The target is a histidine phosphatase family protein from Planctomycetota.

Target sequence: MNDTSRQQIWVMRHAETAWSLSGQHTGLTDIPLTAKGEKAASELKPWLSKMNFSTVLSSPLTRAMTTAKLSGLESQVQPEPLLLEWDYGAYEGLKTDEIQKLHPGWDIWRDGCPKGENIEQVHSRAQQLLEKCSKLEGNIALFSHGHFSRFIIATWLGLPALCGSNFAIRAGSVTVLGYEHANKVIWSSGSLPEGPGVGR

Starting nanobody, numbered sequentially along the chain: QVQLVESGGGLVQAGGSLRLSCAASGITLSTFALAWYRQDPGKQRALVARINKFGLTIYDDSVKGRFTISRDNAKNTVHLQMNSLKPEDTAVYYCNAYNIETKADYWGQGTQVTVSS

The predicted pose of the binder on its target:
């Protein structure tokens, strides 16, 4: 028996940007949505319009804010810095293969980013975010990023932060967190309107 | 020319407080990540605290709950409030400004903090 009367937290990863398409690490650099990304963000509106969100929070970066606005939540959305992407520091703007030429075997979940965040620091932000959500009434919409959404998921389930690496979250996708009786559950993870798939 | 100038260091007894300040000229700090690093003799500079352009903070575990980093974009400054100081906090403290987009990386000349037991 699910408990749909309890708080649901809807987590949206912003839609496509030029850097999400090319595979460049986009942390605090303010890259806008592509035209295709804007269309994908608008296609979230039928899903989100059926919900009554009491609180809508977004990463302050343009790609996340625009996704929130185009998905029909413009009048409610408020910026929340806790929802920012992993700060890639010195690796900002690089692709994984470029970083691995500099640091063979580099894995962000183990090694983090110089001048940026390590896994424990991002995990702490996810804990703070979910603590904030636990004090709010009603259903919550969160607009965030690929890596940070994975931390939200792992933290919600009480898993080690490294387990976030096991949840692929595609651009423009929706994840629904909630409760089944006393258990925290994931009702849907990384869902897109066109259905299941693989890849970015 | 870009210049970062630290102030507020000095000698203080254990348990005391200091407030470090860093003023910038030649750049506008609002788009930078700002940080305080410390350097012990013979060692590399180590991060003490960082604050990004959106106000999120990171602290070294040894200073959590005792130190507070803050930025004032209108005054073009960054500060480190240091409370409950311990002799092991003795070091030269450096102000740092880093821009993730341009990779510009500016440093102050440092200010000595000495905590007597």
């Amino acid at each position: 028996m699910n408990d749909t009367s309890r708080q649901q937290i809807w987590v949206m990863r912003h839609a496509e940007t030029a850097w999400s398409l090319s595979g460049q690490h986009t942390g605090l650099t303010d890259i806008p949505l592509t035209a295709k990304g804007e269309k994908a963000a608008s296609e979230l509106k039928p899903w989100l319009s059926k919900m009554n969100f009491s609180t809508v929070l977004s990463s302050p970066l343009t790609r996340a804010m625009t996704t929130a606005k185009l998905s029909g939540l413009e009048s409610q959305v408020q910026p929340e810095p806790l929802l920012l992407e992993w700060d890639y520091g010195a690796y900002e703007g690089l692709k994984t293969d470029e970083i691995q030429k500099l640091h063979p075997g580099w894995d962000i979940w183990r090694d983090g980013c110089p001048k940026g965040e390590n896994i424990e620091q991002v995990h702490s932000r996810a804990q703070q975010l979910l603590e904030k959500c636990s004090k709010l009434e009603g259903n919550i919409a969160l607009f965030s990023h690929g890596h940070f959404s994975r931390f939200i998921i792992a933290t919600w389930l009480g898993l080690p932060a490294l387990c976030g690496s096991n949840f692929a979250i595609r651009a423009g996708s929706v994840t629904v967190l909630g409760y089944e009786h006393a258990n925290k559950v994931i009702w849907s993870s990384g869902s897109l309107p066109e259905g299941p798939g693989v890849g970015r | 020319q870009v210049q970062l100038v630290e102030s507020g260091g000095g000698l203080v007894q254990a348990g005391g407080s200091l407030r470090l300040s860093c003023a910038a000229s030649g750049i506008t700090l609002s788009t930078f990540a700002l940080a305080w690093y410390r350097q012990d003799p013979g060692k590399q500079r180590a991060l003490v605290a960082r604050i990004n352009k959106f106000g999120l903070t990171i602290y070294d575990d040894s200073v959590k709950g005792r130190f507070t980093i803050s930025r004032d974009n209108a005054k073009n400054t960054v500060h480190l409030q240091m409370n409950s100081l311990k002799p092991e906090d003795t070091a030269v403290y450096y102000c740092n400004a880093y821009n993730i987009e341009t990779k510009a990386d500016y440093w102050g000349q440092g200010t000595q903090v000495t905590v007597s037991s």

All structures and binding outcomes here are predictions from modelled complexes, not measurements.

Problem: Do N52Y and L56I, both in the binder's CDR2, leave binding intact?

Solution: Yes, predicted binding is essentially untouched. Tyr52 keeps the contact Asn52 makes with target Leu28 and adds a hydrogen bond to target Asp87. Ile56 still meets target Pro81 and Leu82 but gives up Leu84 and Arg125, while binder Arg50 stops resting on target Lys115. Gains and losses may cancel. The starting design remains the parent sequence, on which the next round builds.

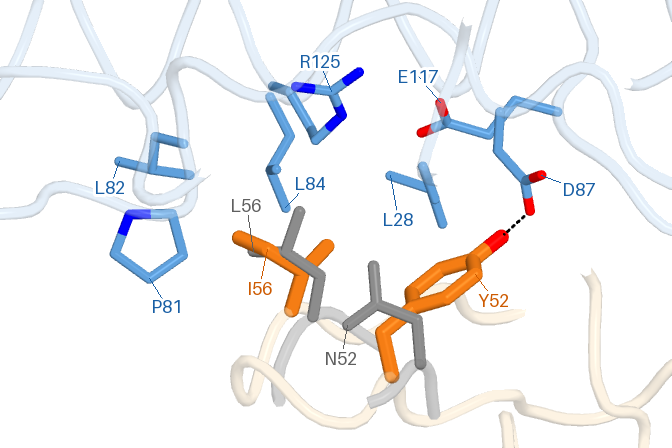
N52Y and L56I, with old side chains in gray, new ones in orange, and target residues including Leu28, Pro81, Leu82 and Asp87 in blue. The close-ups each come from a single predicted structure, whose polar contacts are dashed; the discussion ignores those that don't recur across predictions.

Problem: Does Y98L weaken or strengthen the binder's grip on the target?

Solution: Neither, the modelled grip is essentially unchanged. Tyr98, in CDR3, lies against target Lys115, and leucine does the same. A ring therefore seems dispensable for this contact. The parent sequence keeps Tyr98.

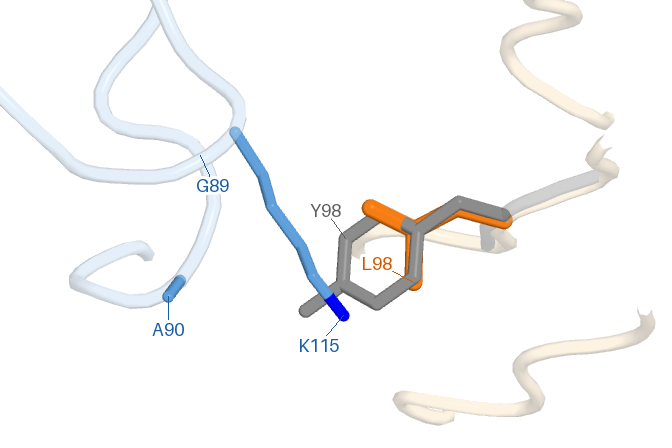
Y98L beside target Gly89, Ala90 and Lys115.

Problem: Does Y98P weaken binding?

Solution: Yes, it is predicted to, and the replacement is dropped. Pro98 loses the contact with target Lys115, and binder Lys103 loses its hydrogen bonds to the backbone of target Ala90 and Glu92. Proline restricts the main chain, so it may reshape CDR3 beyond its own position.

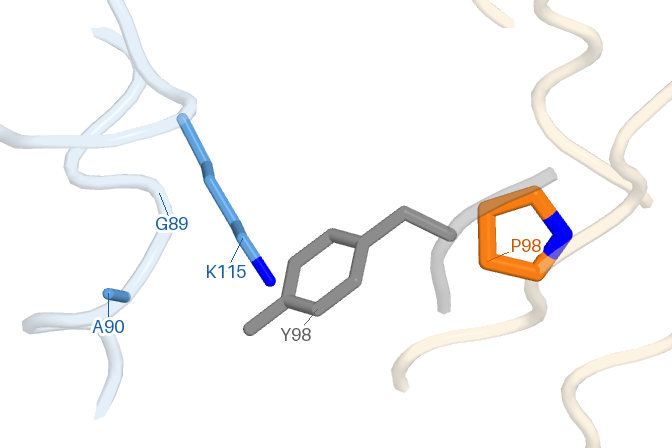
Y98P with target Gly89, Ala90 and Lys115.

Problem: Should N96Y be avoided?

Solution: No, it boosts predicted binding. Asn96, in CDR3, only grazes target Lys115, whereas the longer tyrosine forms a hydrogen bond with it. That bond plausibly outweighs the lost contact between binder Arg50 and the same lysine. N96Y joins the parent sequence.

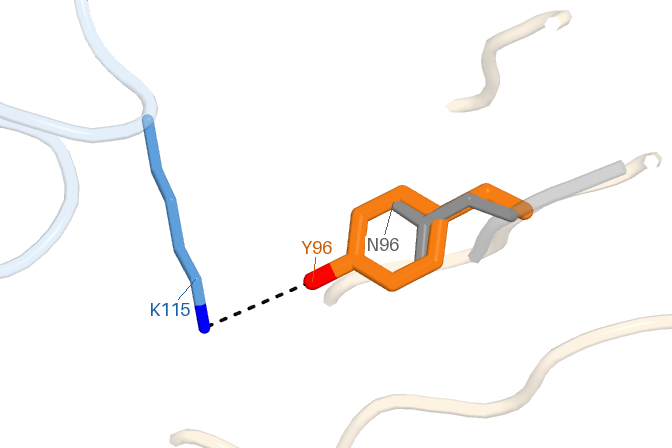
N96Y and target Lys115.

Problem: What is the verdict on F54I, Y98W and K103Y together?

Solution: Strongly detrimental in the model, so none is kept. In CDR2, Phe54 covers a hydrophobic patch of target Pro60, Leu61 and Leu84, and Ile54 trades Leu61 for Pro81. In CDR3, Trp98 stays against target Lys115, but Tyr103 keeps only the Glu92 hydrogen bond of the two that Lys103 makes to the target backbone. Binder Ile100 and Glu101 also part from target Leu28 and Thr29, respectively. With losses in both loops, no single replacement can be blamed.

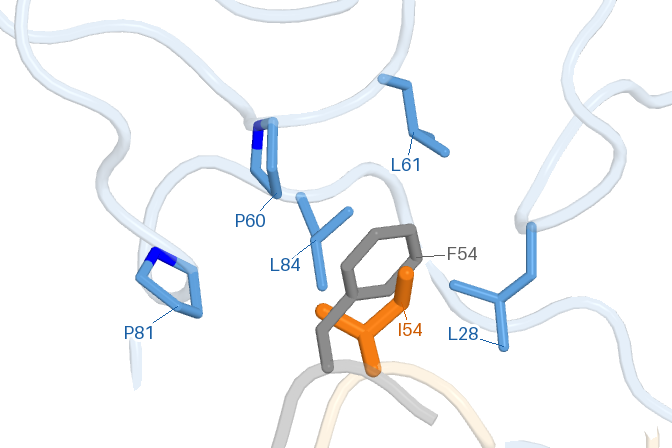
F54I among target Leu28, Pro60, Leu61, Pro81 and Leu84.

Problem: What is the expected affinity change for the D105H variant?

Solution: A decrease is expected. Asp105, in CDR3, forms a salt bridge with target Lys115, while the mostly uncharged histidine finds no lasting partner. Binder Tyr96 and Tyr98 also lose that lysine, and Asn52 leaves target Leu28. New contacts from binder Arg50, Phe54 and Glu101 apparently cannot compensate, suggesting that the charge pair organizes this part of the interface. Asp105 stays.

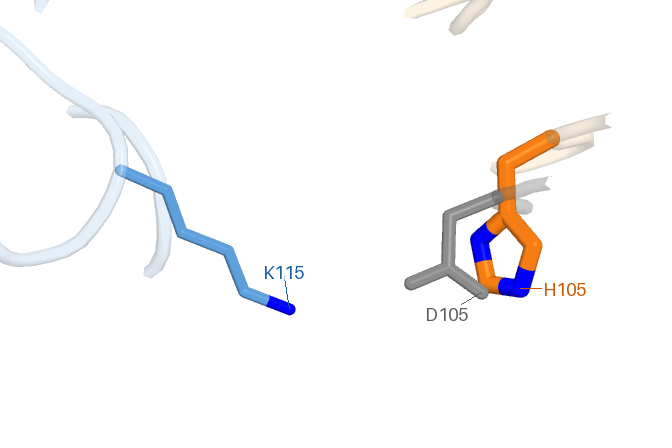
D105H and target Lys115.

Problem: Does Y98I leave binding intact?

Solution: No, it severely impairs predicted binding and is discarded. Ile98 only brushes target Lys115, where Tyr98 lies against it, and binder Tyr96 loses its hydrogen bond to that lysine. Since leucine is tolerated here, isoleucine's branching next to the backbone may be the trouble. The comparison is imperfect, however, because the leucine variant has Asn96.

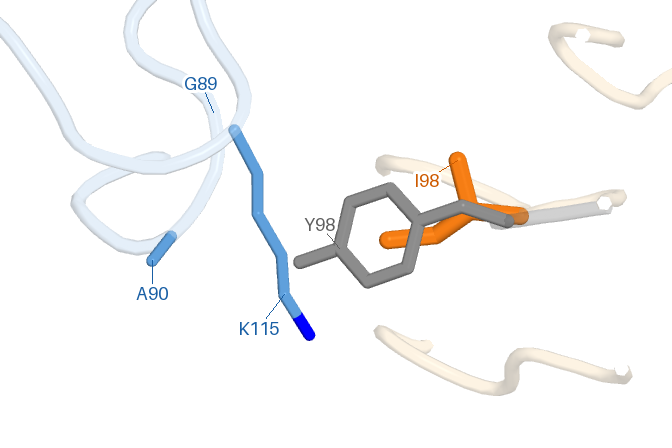
Y98I near target Gly89, Ala90 and Lys115.

Problem: Could you tell me whether N52K weakens or strengthens the grip on the target?

Solution: It greatly weakens the modelled grip, so Asn52 stays. Lys52 exchanges the contact with target Leu28 for salt bridges with target Asp87 and Glu117, and binder Phe54 gains target Pro81. These contacts look favorable and do not explain the result. One possibility is that stripping water from the charges costs more than pairing them returns.

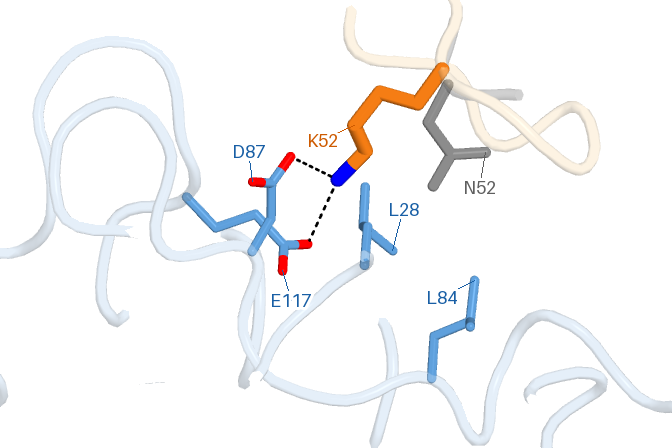
N52K with target Leu28, Leu84, Asp87 and Glu117.

Problem: Does E101V weaken binding?

Solution: No, predicted binding looks unaffected. Glutamate and valine both rest against target Thr29 from this CDR3 position, so the contact appears not to need a negative charge. The parent sequence retains Glu101.

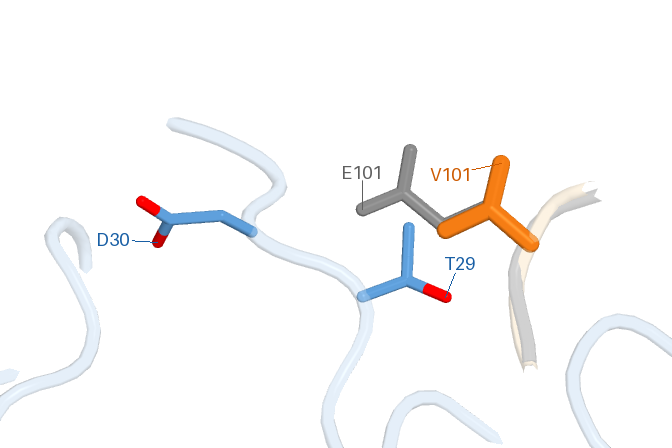
E101V beside target Thr29 and Asp30.

Problem: Should I100T be avoided?

Solution: Not necessarily; it is predicted to be neutral. Ile100, in CDR3, touches target Leu28, Gly89 and Glu92. The smaller, more polar threonine keeps the last two, and binder Phe54 picks up Leu28, which may offset the loss. The replacement is not carried forward.

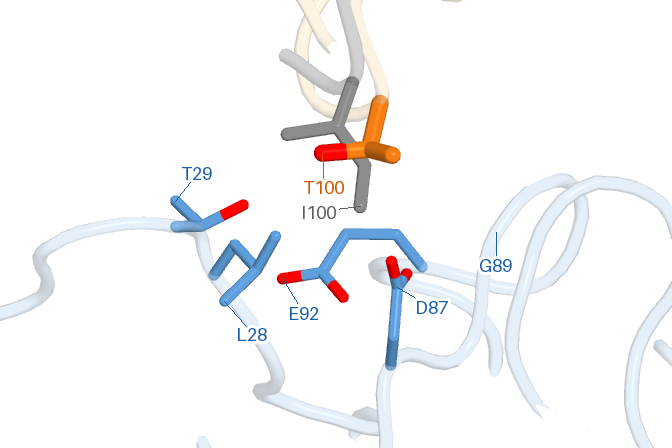
I100T with target residues including Leu28, Gly89 and Glu92.

Problem: What is the verdict on Y98F with I100S?

Solution: Beneficial, by prediction. Phe98, lacking the tyrosine hydroxyl, keeps target Lys115 and adds Gly89. Ser100 holds target Gly89 and Glu92 while binder Phe54 takes over target Leu28. Binder Lys103 now leans on target Ala90 instead of hydrogen bonding to it. Serine's contacts resemble those of threonine in the previous round, which hints that Phe98 contributes, but neither replacement is tested alone. Both enter the parent sequence.

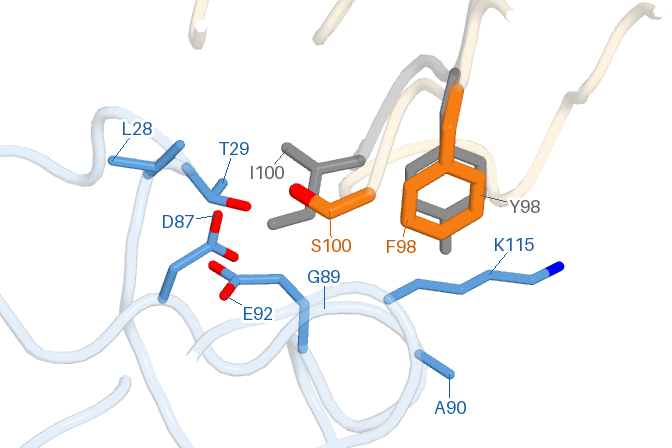
Y98F and I100S with target residues including Leu28, Gly89, Glu92 and Lys115.

Problem: What affinity change is expected from R50K, L56E and D105E together?

Solution: A large predicted decrease, and all three are dropped. In the parent sequence, Arg50 of CDR2 hydrogen bonds to the backbone of target Gly116, Leu56 sits against target Pro81, Leu82, Leu84 and Arg125, and Asp105 pairs with target Lys115. The variant cannot be placed reliably on the target, so its contacts are unknown. A charge at the largely nonpolar site of residue 56 is a reasonable suspect, though the other two replacements alter side-chain reach and could also matter.

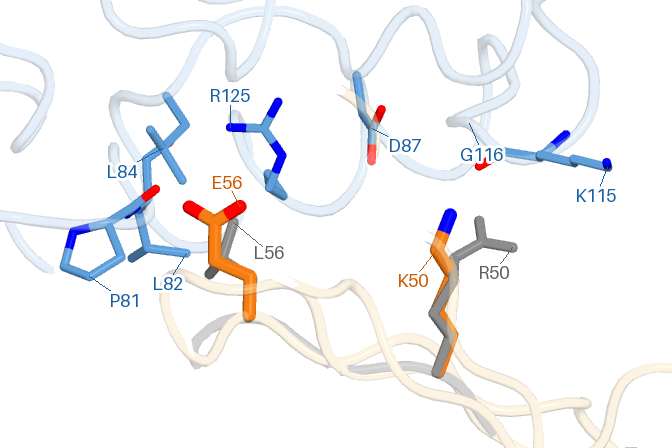
R50K and L56E, laid onto the parent sequence's pose, near target Pro81, Leu82, Leu84, Gly116 and Arg125.

Problem: Do N52S, I58K and S100E leave binding intact?

Solution: No, computed binding falls sharply, and the parent sequence stands. Ser52 loses the faint contacts of Asn52 with target Leu28 and Leu84. Lys58, in CDR2, meets target Gln121 as isoleucine does, but binder Leu56 slips off target Leu82 and Leu84. Glu100 adds target Leu28 to Gly89 and Glu92, yet brings its negative charge close to target Asp87. Repulsion and lost hydrophobic contact may both contribute.

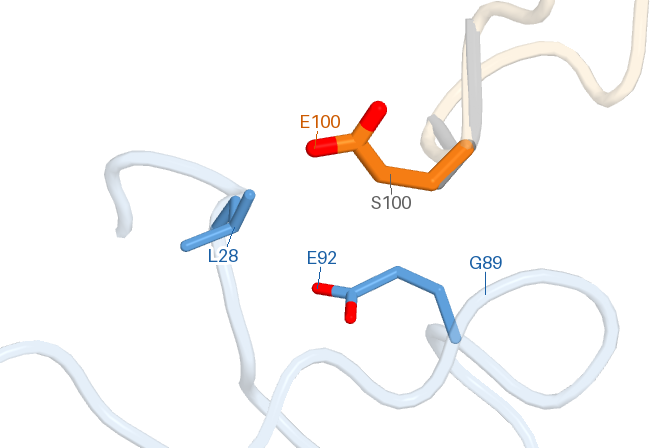
S100E beside target Leu28, Gly89 and Glu92.

Problem: Do N52Y, I58V and D105Y weaken or strengthen the binder's grip?

Solution: They weaken the predicted grip and are not kept. Tyr52 again meets target Leu28 and hydrogen bonds to Asp87, and Val58 retains target Gln121. Tyr105, however, reduces the salt bridge with target Lys115 to a glancing touch, and binder Tyr96 loses its bond to that lysine. Binder Lys53 and Phe54 also let go of target Leu28. The resemblance to D105H suggests that the missing charge is part of the cause.

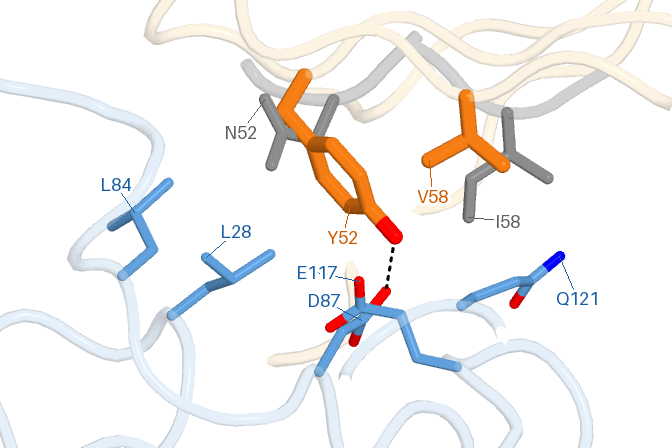
N52Y and I58V with target residues including Leu28, Asp87 and Gln121.

Problem: Do L56Q, I58F and Y96R weaken binding?

Solution: Yes, markedly so in the model, and none is retained. Of the four target residues that Leu56 touches, polar Gln56 keeps only Pro81. Arg96 replaces the hydrogen bond to target Lys115 with a nearby positive charge, which probably repels it. Phe58 stays on target Gln121, binder Arg50 gains a hydrogen bond to that glutamine, and binder Phe54 loses target Leu28. Positions 56 and 96 are the likelier culprits, though their effects cannot be separated.

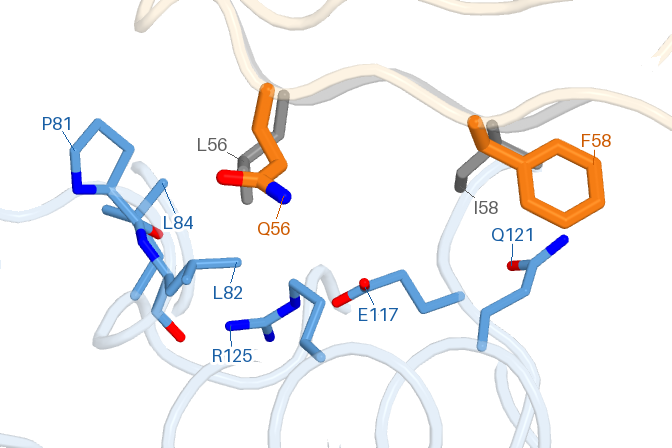
L56Q and I58F near target Pro81, Leu82, Leu84, Gln121 and Arg125.

Problem: Should the combination of A33S, L56I and Y96N be avoided?

Solution: No, it boosts predicted binding, and all three pass into the parent sequence. In CDR1, Ser33 lightly touches target Leu28 and Asp87, where alanine has no stable contact. Ile56 keeps target Pro81, Leu82 and Arg125 but not Leu84. The return to Asn96 gives up the hydrogen bond to target Lys115, while binder Arg50 settles back against that lysine and binder Lys103 regains its bond to the backbone of target Ala90. These small exchanges do not clearly explain the gain, but they show that Tyr96 is dispensable in this setting.

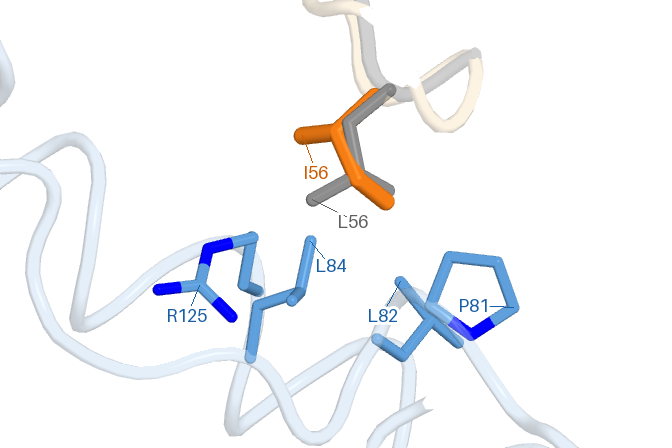
L56I among target Pro81, Leu82, Leu84 and Arg125.

Problem: What is the verdict on K53Y, F54E and E101Y together?

Solution: Strongly detrimental to predicted binding, so the parent sequence is unchanged. In CDR2, Tyr53 lies against target Leu28 and hydrogen bonds to its backbone, where Lys53 only grazes it. Tyr101 adds target Trp19 to Thr29. Glu54, however, keeps just Pro60 and Leu84 of the target patch under Phe54, losing Leu28, Leu61 and Pro81. A carboxylate on this hydrophobic surface is the most plausible cause, although it is not tested alone.

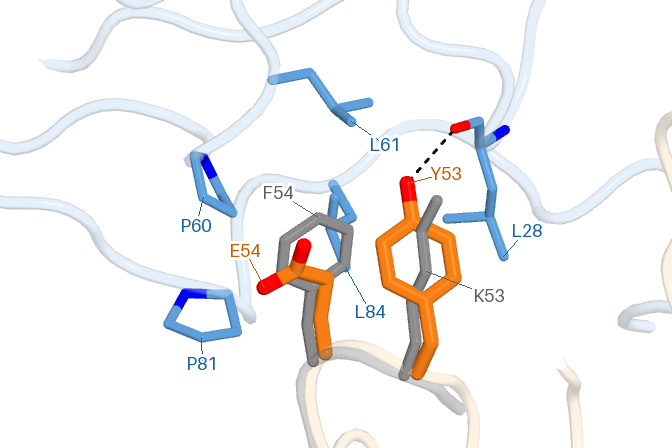
K53Y and F54E with target Leu28, Pro60, Leu61, Pro81 and Leu84.

The best design overall carries A33S, L56I, Y98F and I100S. It has a confidently modelled interface and is predicted to bind far better than the starting nanobody.

Final sequence: QVQLVESGGGLVQAGGSLRLSCAASGITLSTFSLAWYRQDPGKQRALVARINKFGITIYDDSVKGRFTISRDNAKNTVHLQMNSLKPEDTAVYYCNAFNSETKADYWGQGTQVTVSS

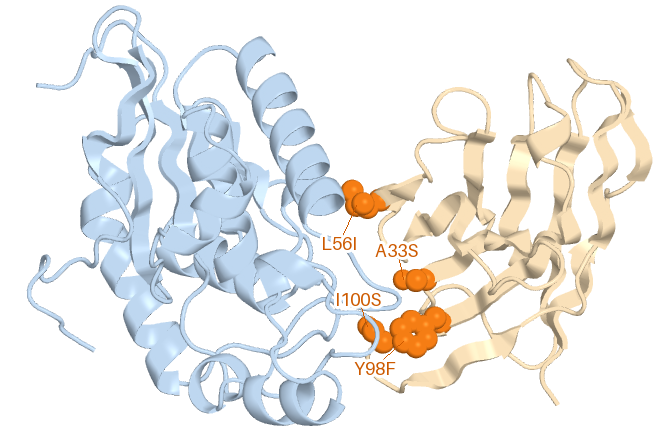
The final complex, with the target in pale blue, the binder in pale orange, and side chains that differ from the start as orange spheres.

Against this target, the predictions favor hydrophobic side chains at binder positions 54, 56 and 58. Phe54 covers target Leu28, Pro60, Leu61, Pro81 and Leu84, isoleucine or leucine at 56 meets target Pro81, Leu82 and Arg125, and Ile58 lies against target Glu117 and Gln121.

They also favor surrounding target Lys115, with binder Asp105 supplying the opposite charge, Phe98 lying alongside, and Arg50 touching it while bonding to the backbone of target Gly116. Tyrosine or leucine can also serve at 98, and position 96 takes asparagine or tyrosine depending on context. Binder Lys103 holds the backbone of target Ala90 and Glu92. There is more freedom at 100, which accepts small polar residues, and at 101, which accepts valine.

The predictions disfavor removing the negative charge at 105, proline or isoleucine at 98, and lysine at 52 despite its salt bridges. With less certainty, since these come only from combined replacements, they also disfavor charged or polar residues at 54 and 56, a positive charge at 96 beside target Lys115, and a negative charge at 100 beside target Asp87.